Target, the regulatory protein RecX from an unclassified Candidatus Omnitrophota organism: MLTDRFRKALNYSFLLLKYRLRTTKEIKERLKKKRFEDSVIEKVIEYLQEHNYINDREFAYTFIKEKLERGFGIKKVISDLKRLGIHHSLAEEVLEEAKKEFNQQKILRRLIAKLYRRYKDKKKKREKIIRYLLQRGFSYDEILRYLEEDENRFIEE

Starting binder, a 67-residue minibinder: MSRYRLKMFAQLAKVALPQIILQLESAGEDERPKIIEDFLDTMKSNVRRFKSGESFFDPDFPDDIED

Here is the predicted structure of the unmutated complex.
């Protein structure tokens, strides 16, 4: 038989989930902030997981795909998942799975081309582009590889 | 690209039905029309977000989204 506290906590959890996807950690933290008891929180989390209203693996998979498509690098995406309560081992496992369906090279080239157009009349545009991409979580070696490719293409026509 | 966005949209819709059921079960008769209207507004908002390409994960959304 469901308690009144359980129903209130579950309703609040559904209110949170109907606006955006959330991890188990995010729901727990919001329920604690609303001063629900730990025993109630545990029951709500179990209910949400059992019915697949939350699923940290599915969250991580779709999060990785969206962030990579939006031009974020792996370092930032993994860091964000850790902050959201996704264990590093799960994040790495899901990353390898998501990468199989993804052409990150094509997305990075598209982003670099946009940045060249944004900075075409700016001094130190190469340095600005590198800084921008580092902030988005790309590695330095990765950035330099693609910058050299694009510069050669513009020279060769 | 749209496949995972369709999955995310469907997940938001999946949650909305049990949520409105809980609200209606605990509501007084005078509150129910507003609850139904708010449900429809939420569905319209999610369709708009899906069509616009807006993120369903965006960290820039405030964590304190109101009722």
């Amino acid at each position: 038989m469901l308690t009144d506290r359980f129903r209130k906590a579950l309703n609040y959890s559904f209110l949170l989930l109907k606006y955006r996807l959330r991890t188990t950690k995010e729901i727990k933290e919001r329920l604690k902030k609303k001063r629900f008891e730990d025993s109630v929180i545990e029951k709500v989390i179990e209910y949400l997981q059992e019915h697949n209203y939350i699923n940290d693996r599915e969250f991580a998979y779709t999060f990785i795909k969206e962030k990579l498509e939006r031009g974020f690098g792996i370092k930032k995406v993994i860091s964000d998942l850790k902050r959201l309560g996704i264990h590093h081992s799960l994040a790495e496992e899901v990353l390898e799975e998501a990468k199989k369906e993804f052409n990150q090279q094509k997305i990075l080239r598209r982003l670099i081309a946009k940045l060249y157009r944004r900075y075409k009349d700016k001094k130190k545009k190469r340095e600005k582009i590198i800084r921008y991409l580092l902030q988005r979580g790309f590695s330095y070696d990765e950035i330099l590889r693609y910058l050299e490719e694009d510069e050669n293409r513009f020279i060769e026509e | 690209m749209s496949r995972y966005r369709l999955k995310m949209f469907a997940q938001l819709a999946k949650v909305a039905l049990p949520q409105i059921i809980l609200q209606l079960e605990s509501a007084g008769e005078d509150e129910r029309p507003k609850i139904i209207e708010d449900f429809l507004d939420t569905m319209k908002s999610n369709v708009r977000r899906f069509k616009s390409g807006e993120s369903f994960f965006d960290p820039d959304f405030p964590d304190d989204i109101e009722d």

The site is mostly helical. The binder's first helix lies along target Asn11, Phe14, Lys18, Leu21 and Tyr53, while its second hydrogen bonds to the backbone of target Lys18 and Tyr19. A binder loop reaches a patch around target Phe59, Thr62, Phe63 and Glu66.

All structures and outcomes here are computed predictions, not measurements. Each trial starts from the parent sequence, meaning the best design so far.

The first variant, F57Y, is predicted to bind about as well as the parent sequence. Either ring at this loop position rests against target Leu21, Phe59, Thr62, Phe63 and Glu66. Tyrosine adds hydrogen bonds to Thr62 and the Phe63 backbone, but these may only repay the cost of taking its hydroxyl out of water. Phenylalanine stays.

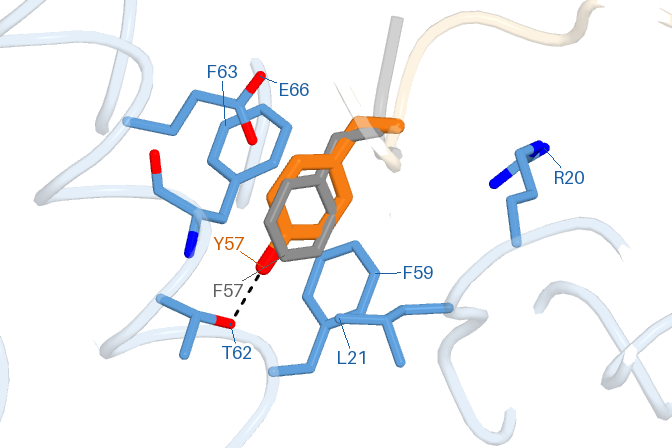
F57Y, with the old side chain gray, the new one orange, and target residues including Leu21, Thr62 and Phe63 blue. Throughout, dashed lines are the polar contacts of just the one model drawn; the text counts only contacts that most of the models share.

Checked in silico, D58S looks like a wash and is dropped. The loop aspartate has no lasting contact with the target, and serine only grazes target Arg20.

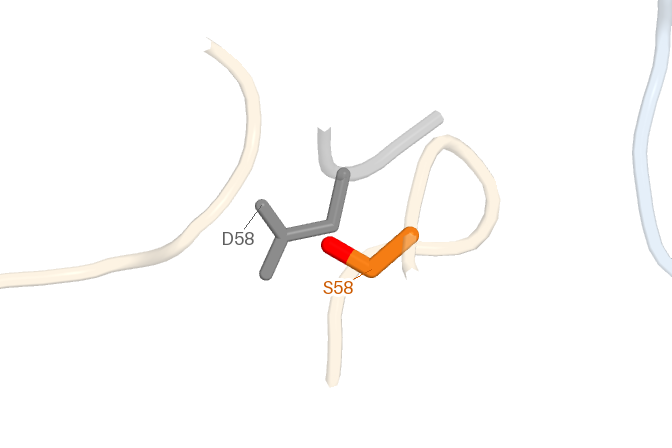
D58S, with no target residue near enough to draw.

With Q19H, the predicted grip on the target is tighter. In the first helix, histidine preserves glutamine's hydrogen bonds to target Asn11 and Lys18 and its packing against Phe14, Leu15 and Lys18. It also lies against Asn11, suggesting that a flat polar ring fills the space better. His19 is carried forward.

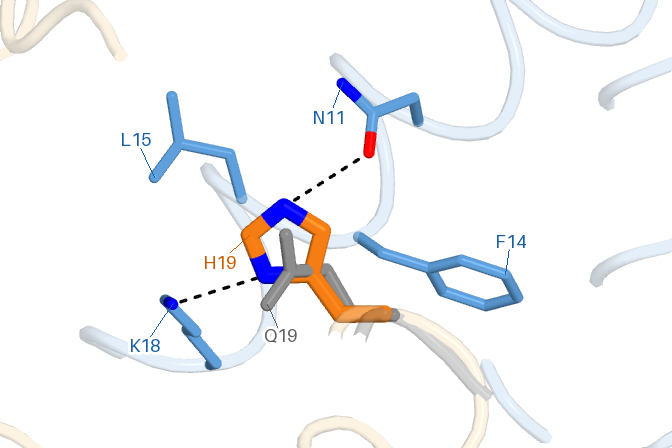
Q19H beside target Asn11, Phe14, Leu15 and Lys18.

R5M/Q23F/F56R/F57Y is expected to be a far worse binder and is discarded. It removes a possible repulsion between binder Arg5 and target Arg70, and Gln23 and Phe56 only brush the target in the parent. The variant cannot be placed reliably, so contacts do not explain the loss.

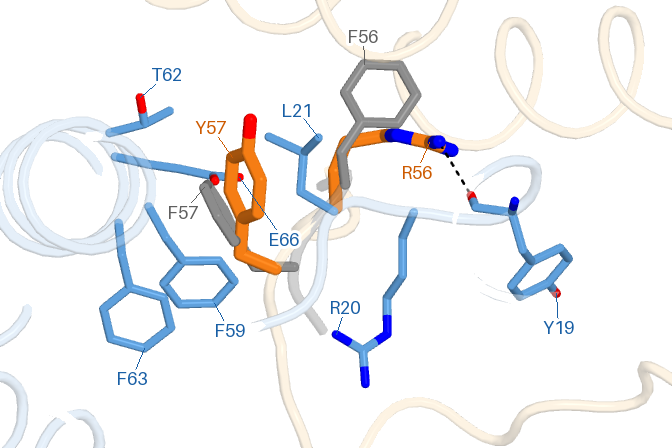
F56R and F57Y near target Arg20, Leu21, Phe63 and Glu66.

For K14M/R49Y/F56Y/F57Y, modelled binding deteriorates sharply, again without a trustworthy bound structure. In the parent sequence, which stands, Lys14 and Arg49 hydrogen bond to the backbone of target His51 and Tyr19, respectively. Losing those bonds could matter, but no single substitution can be blamed.

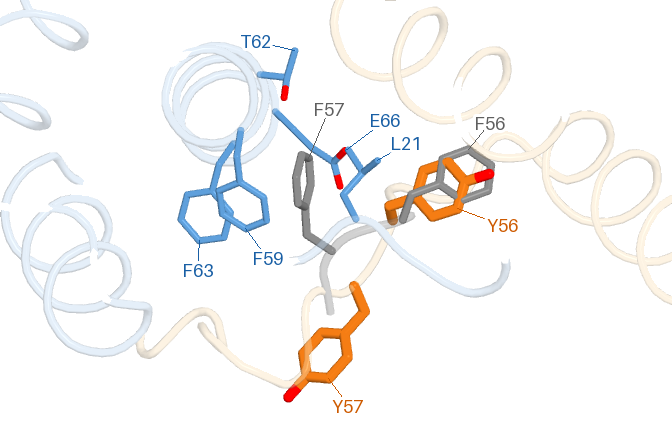
F56Y and F57Y laid onto the earlier design's pose, near target Leu21, Phe59 and Phe63.

The H19I substitution greatly decreases predicted affinity, so histidine stays. Isoleucine still touches target Phe14 and Lys18, but loses Leu15 and the hydrogen bonds to Asn11 and Lys18. Binder Gln11, Lys14 and Val15 lose contacts too. Since glutamine and histidine both fare better, this position seems to need polarity and reach.

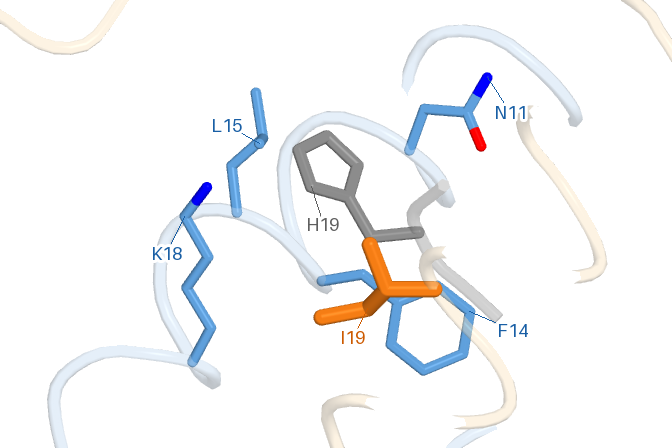
H19I beside target Asn11, Phe14, Leu15 and Lys18.

P18Q is predicted to leave the design better able to bind, and is kept. Glutamine retains proline's packing on target Phe14 and Tyr53 and adds a hydrogen bond to Tyr53, although binder Met8 slips off target Thr62. Removing a proline may also steady the first helix by restoring a backbone NH.

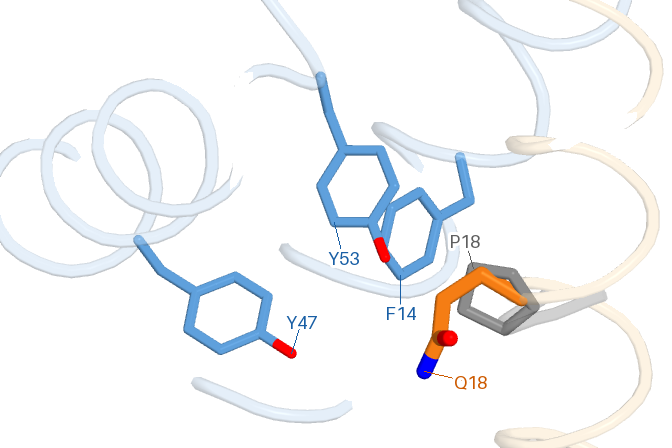
P18Q with target Phe14, Tyr47 and Tyr53.

In silico, L12Q looks like a downgrade. Leucine in the first helix lies across target Lys18, Tyr19 and Arg20, whereas glutamine offers just a hydrogen bond to the Tyr19 backbone. Binder Asn46 also loses its bond to the target Lys18 backbone. Gains elsewhere apparently cannot replace the nonpolar cover, and Leu12 remains.

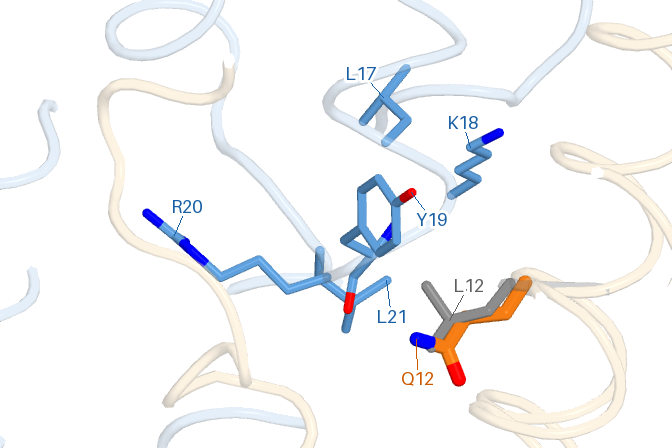
L12Q alongside target Lys18, Tyr19 and Arg20.

The L22A variant's modelled grip is looser, so it is set aside. Leucine reaches from the first helix to target Arg7, Leu10, Asn11 and Phe14, while alanine scarcely meets Asn11. Binder His19 also loses its hydrogen bond to that asparagine. Alanine is probably too short to cover this surface.

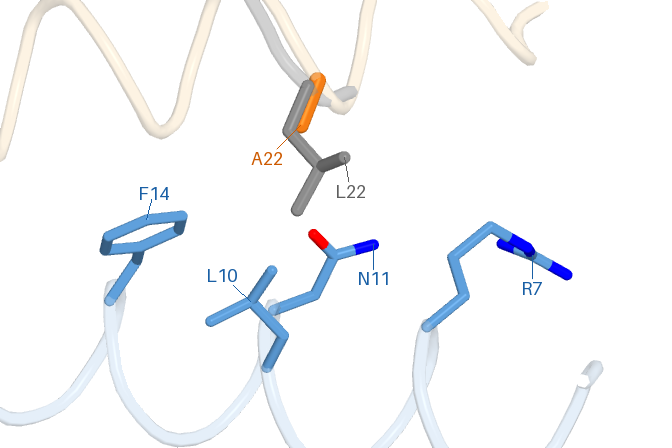
L22A facing target Arg7, Leu10, Asn11 and Phe14.

V15A is expected to be a better binder and joins the parent sequence. Alanine keeps valine's contacts with target Leu17 and Lys18 but gives up Phe14, so contacts alone do not explain the gain. Alanine favors helices more than valine does, and might let the first helix seat more comfortably.

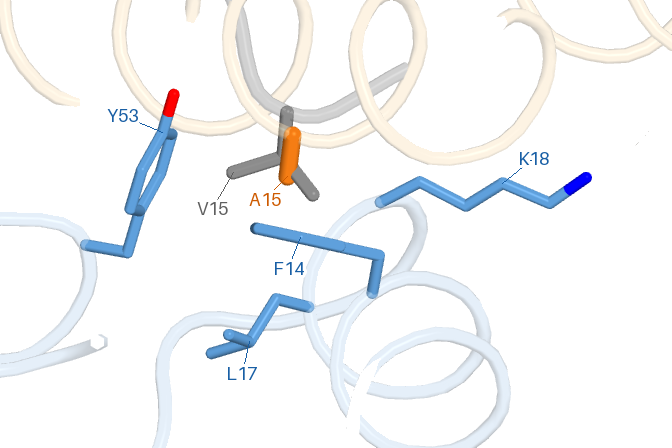
V15A among target Phe14, Leu17, Lys18 and Tyr53.

With M8F/F56M/D64E/D67Q, computed binding deteriorates, and the set is dropped. Phe8 in the first helix adds target Arg20 to the existing Leu21 contact. In the loop, Met56 trades a backbone hydrogen bond with target Leu21 for contacts with Thr62 and Glu66, while Glu64 and Gln67 find no steady partner. The loop's shift may be costly, but this trial cannot isolate it.

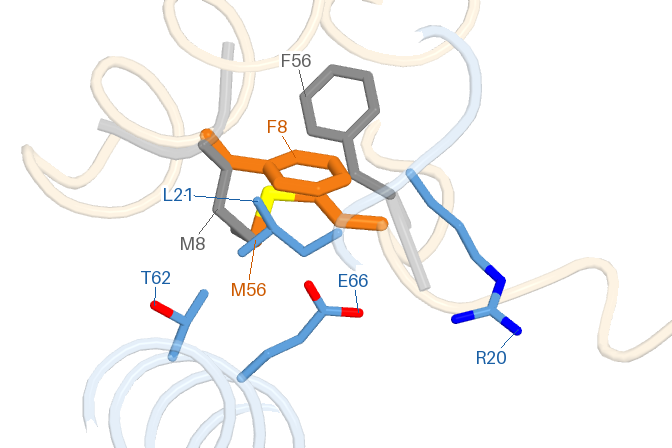
M8F and F56M with target Arg20, Leu21, Thr62 and Glu66.

The R49D substitution decreases predicted affinity and is not kept. Arg49 in the second helix sits near target Arg20, so reversing its charge removes a potential repulsion. However, aspartate hardly reaches Arg20 and loses the hydrogen bond to the target Tyr19 backbone. A long donor seems to matter more here than charge matching.

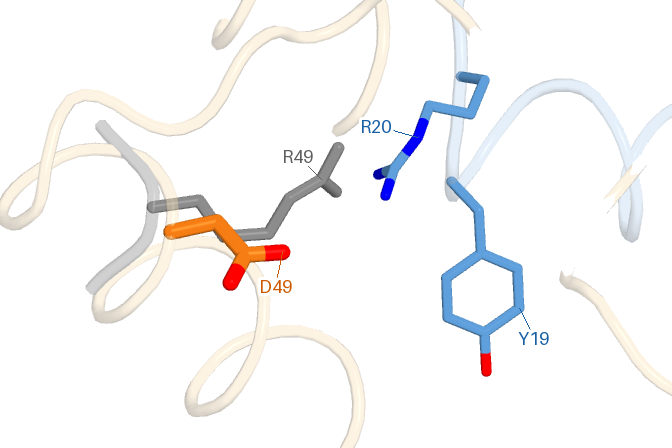
R49D near target Tyr19 and Arg20.

K14R is predicted to leave the design about as able to bind, so the parent is unchanged. Both side chains extend from the first helix onto target Tyr53. Arginine adds hydrogen bonds to the backbone of target His51 and Asn52, with no evident benefit.

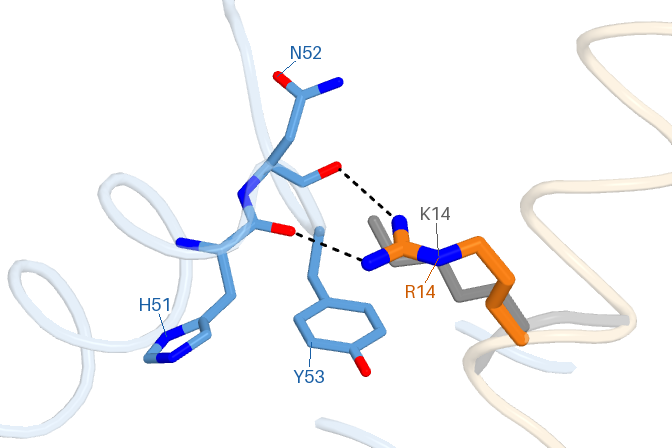
K14R beside target His51, Asn52 and Tyr53.

Q23N looks like a wash in the calculation and is left out. A glancing contact from the first helix to target Asn11 becomes a hydrogen bond, and binder Glu25 pairs with target Arg7. Competition from water may limit what these polar contacts contribute.

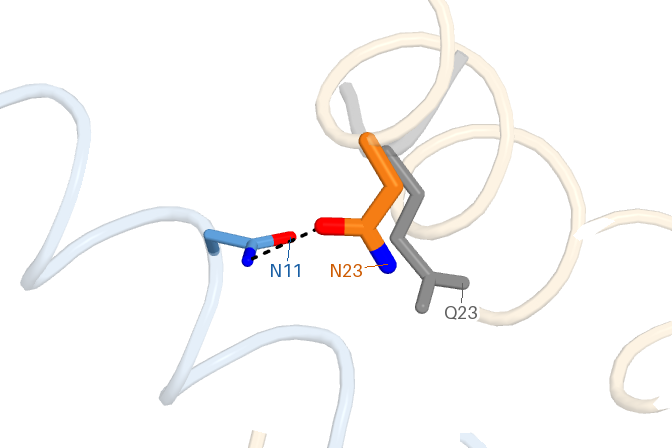
Q23N next to target Asn11.

The M8Q/K14R/S45L/P62D variant's predicted grip is tighter, and all four substitutions are kept. Gln8 preserves packing on target Leu21, and Arg14 again bonds to the backbone of target His51 and Asn52. In the second helix, Leu45 reaches target Tyr19 where serine has no stable contact. In the loop, a proline skimming target Phe72 gives way to Asp62, which forms a salt bridge with target Arg70 despite nearby Glu66. K14R alone is neutral, so the gain presumably involves the others, but the credit cannot be divided.

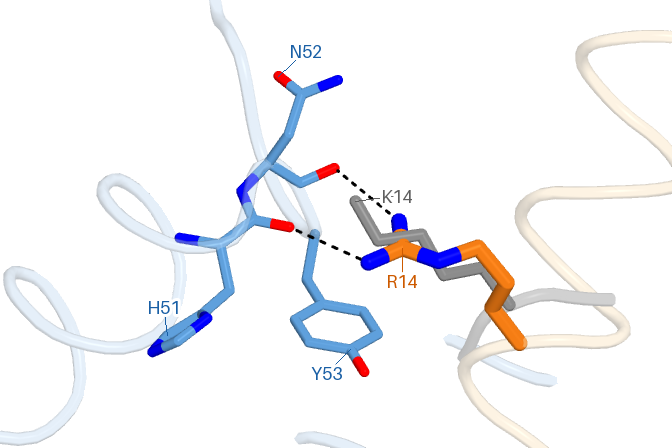
K14R from the combined variant, with target His51, Asn52 and Tyr53.

Y4D is expected to be a neutral change and is not adopted. Near the start of the first helix, packing on target Tyr61, Thr62 and Lys65 is exchanged for a salt bridge to Lys65. Binder Met1 also settles against target Lys65 and Phe102, so gains and losses plausibly cancel.

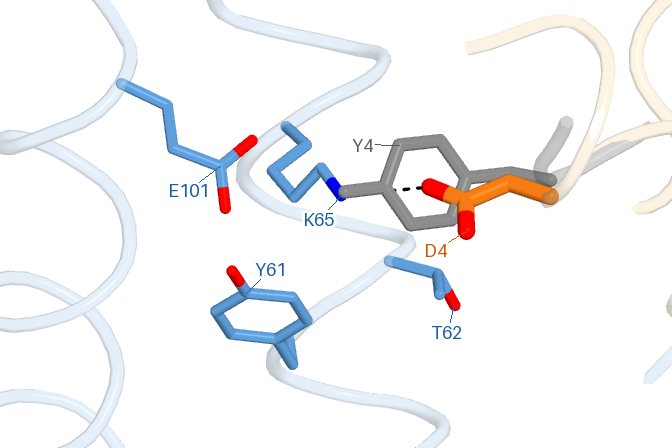
Y4D near target Tyr61, Thr62, Lys65 and Glu101.

The best design overall carries M8Q/K14R/V15A/P18Q/Q19H/S45L/P62D. It is predicted to bind far better than the start, with a confidently modelled interface: MSRYRLKQFAQLARAALQHIILQLESAGEDERPKIIEDFLDTMKLNVRRFKSGESFFDPDFDDDIED

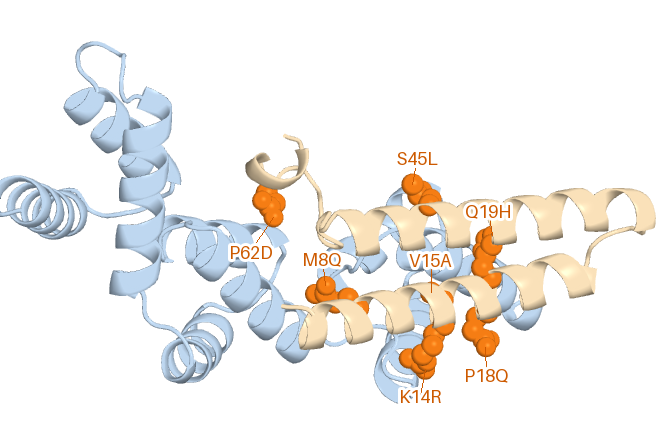
The final complex, with the target pale blue, the binder pale orange, and side chains that differ from the start as orange spheres.

The predictions favor a first helix fitted closely to the target stretch from Arg7 to Leu21. On the binder, that means leucines at 12 and 22 for nonpolar cover, a small alanine at 15, and glutamine over proline at 18. Position 19 does best with histidine, whose fit may matter as much as its polarity, since it keeps its packing but not its hydrogen bonds in the final complex.

Around that core, the favored design has binder Arg49 donating to the target Tyr19 backbone and Phe57 covering the patch around target Phe59 and Phe63, where tyrosine serves about equally. Binder Leu45 and Asp62 are supported only as part of a group. The predictions argue against isoleucine at 19, glutamine at 12, trimming Leu22 or making position 49 acidic, and an extra hydrogen bond at 14, 23 or 57 is not enough by itself to improve modelled binding.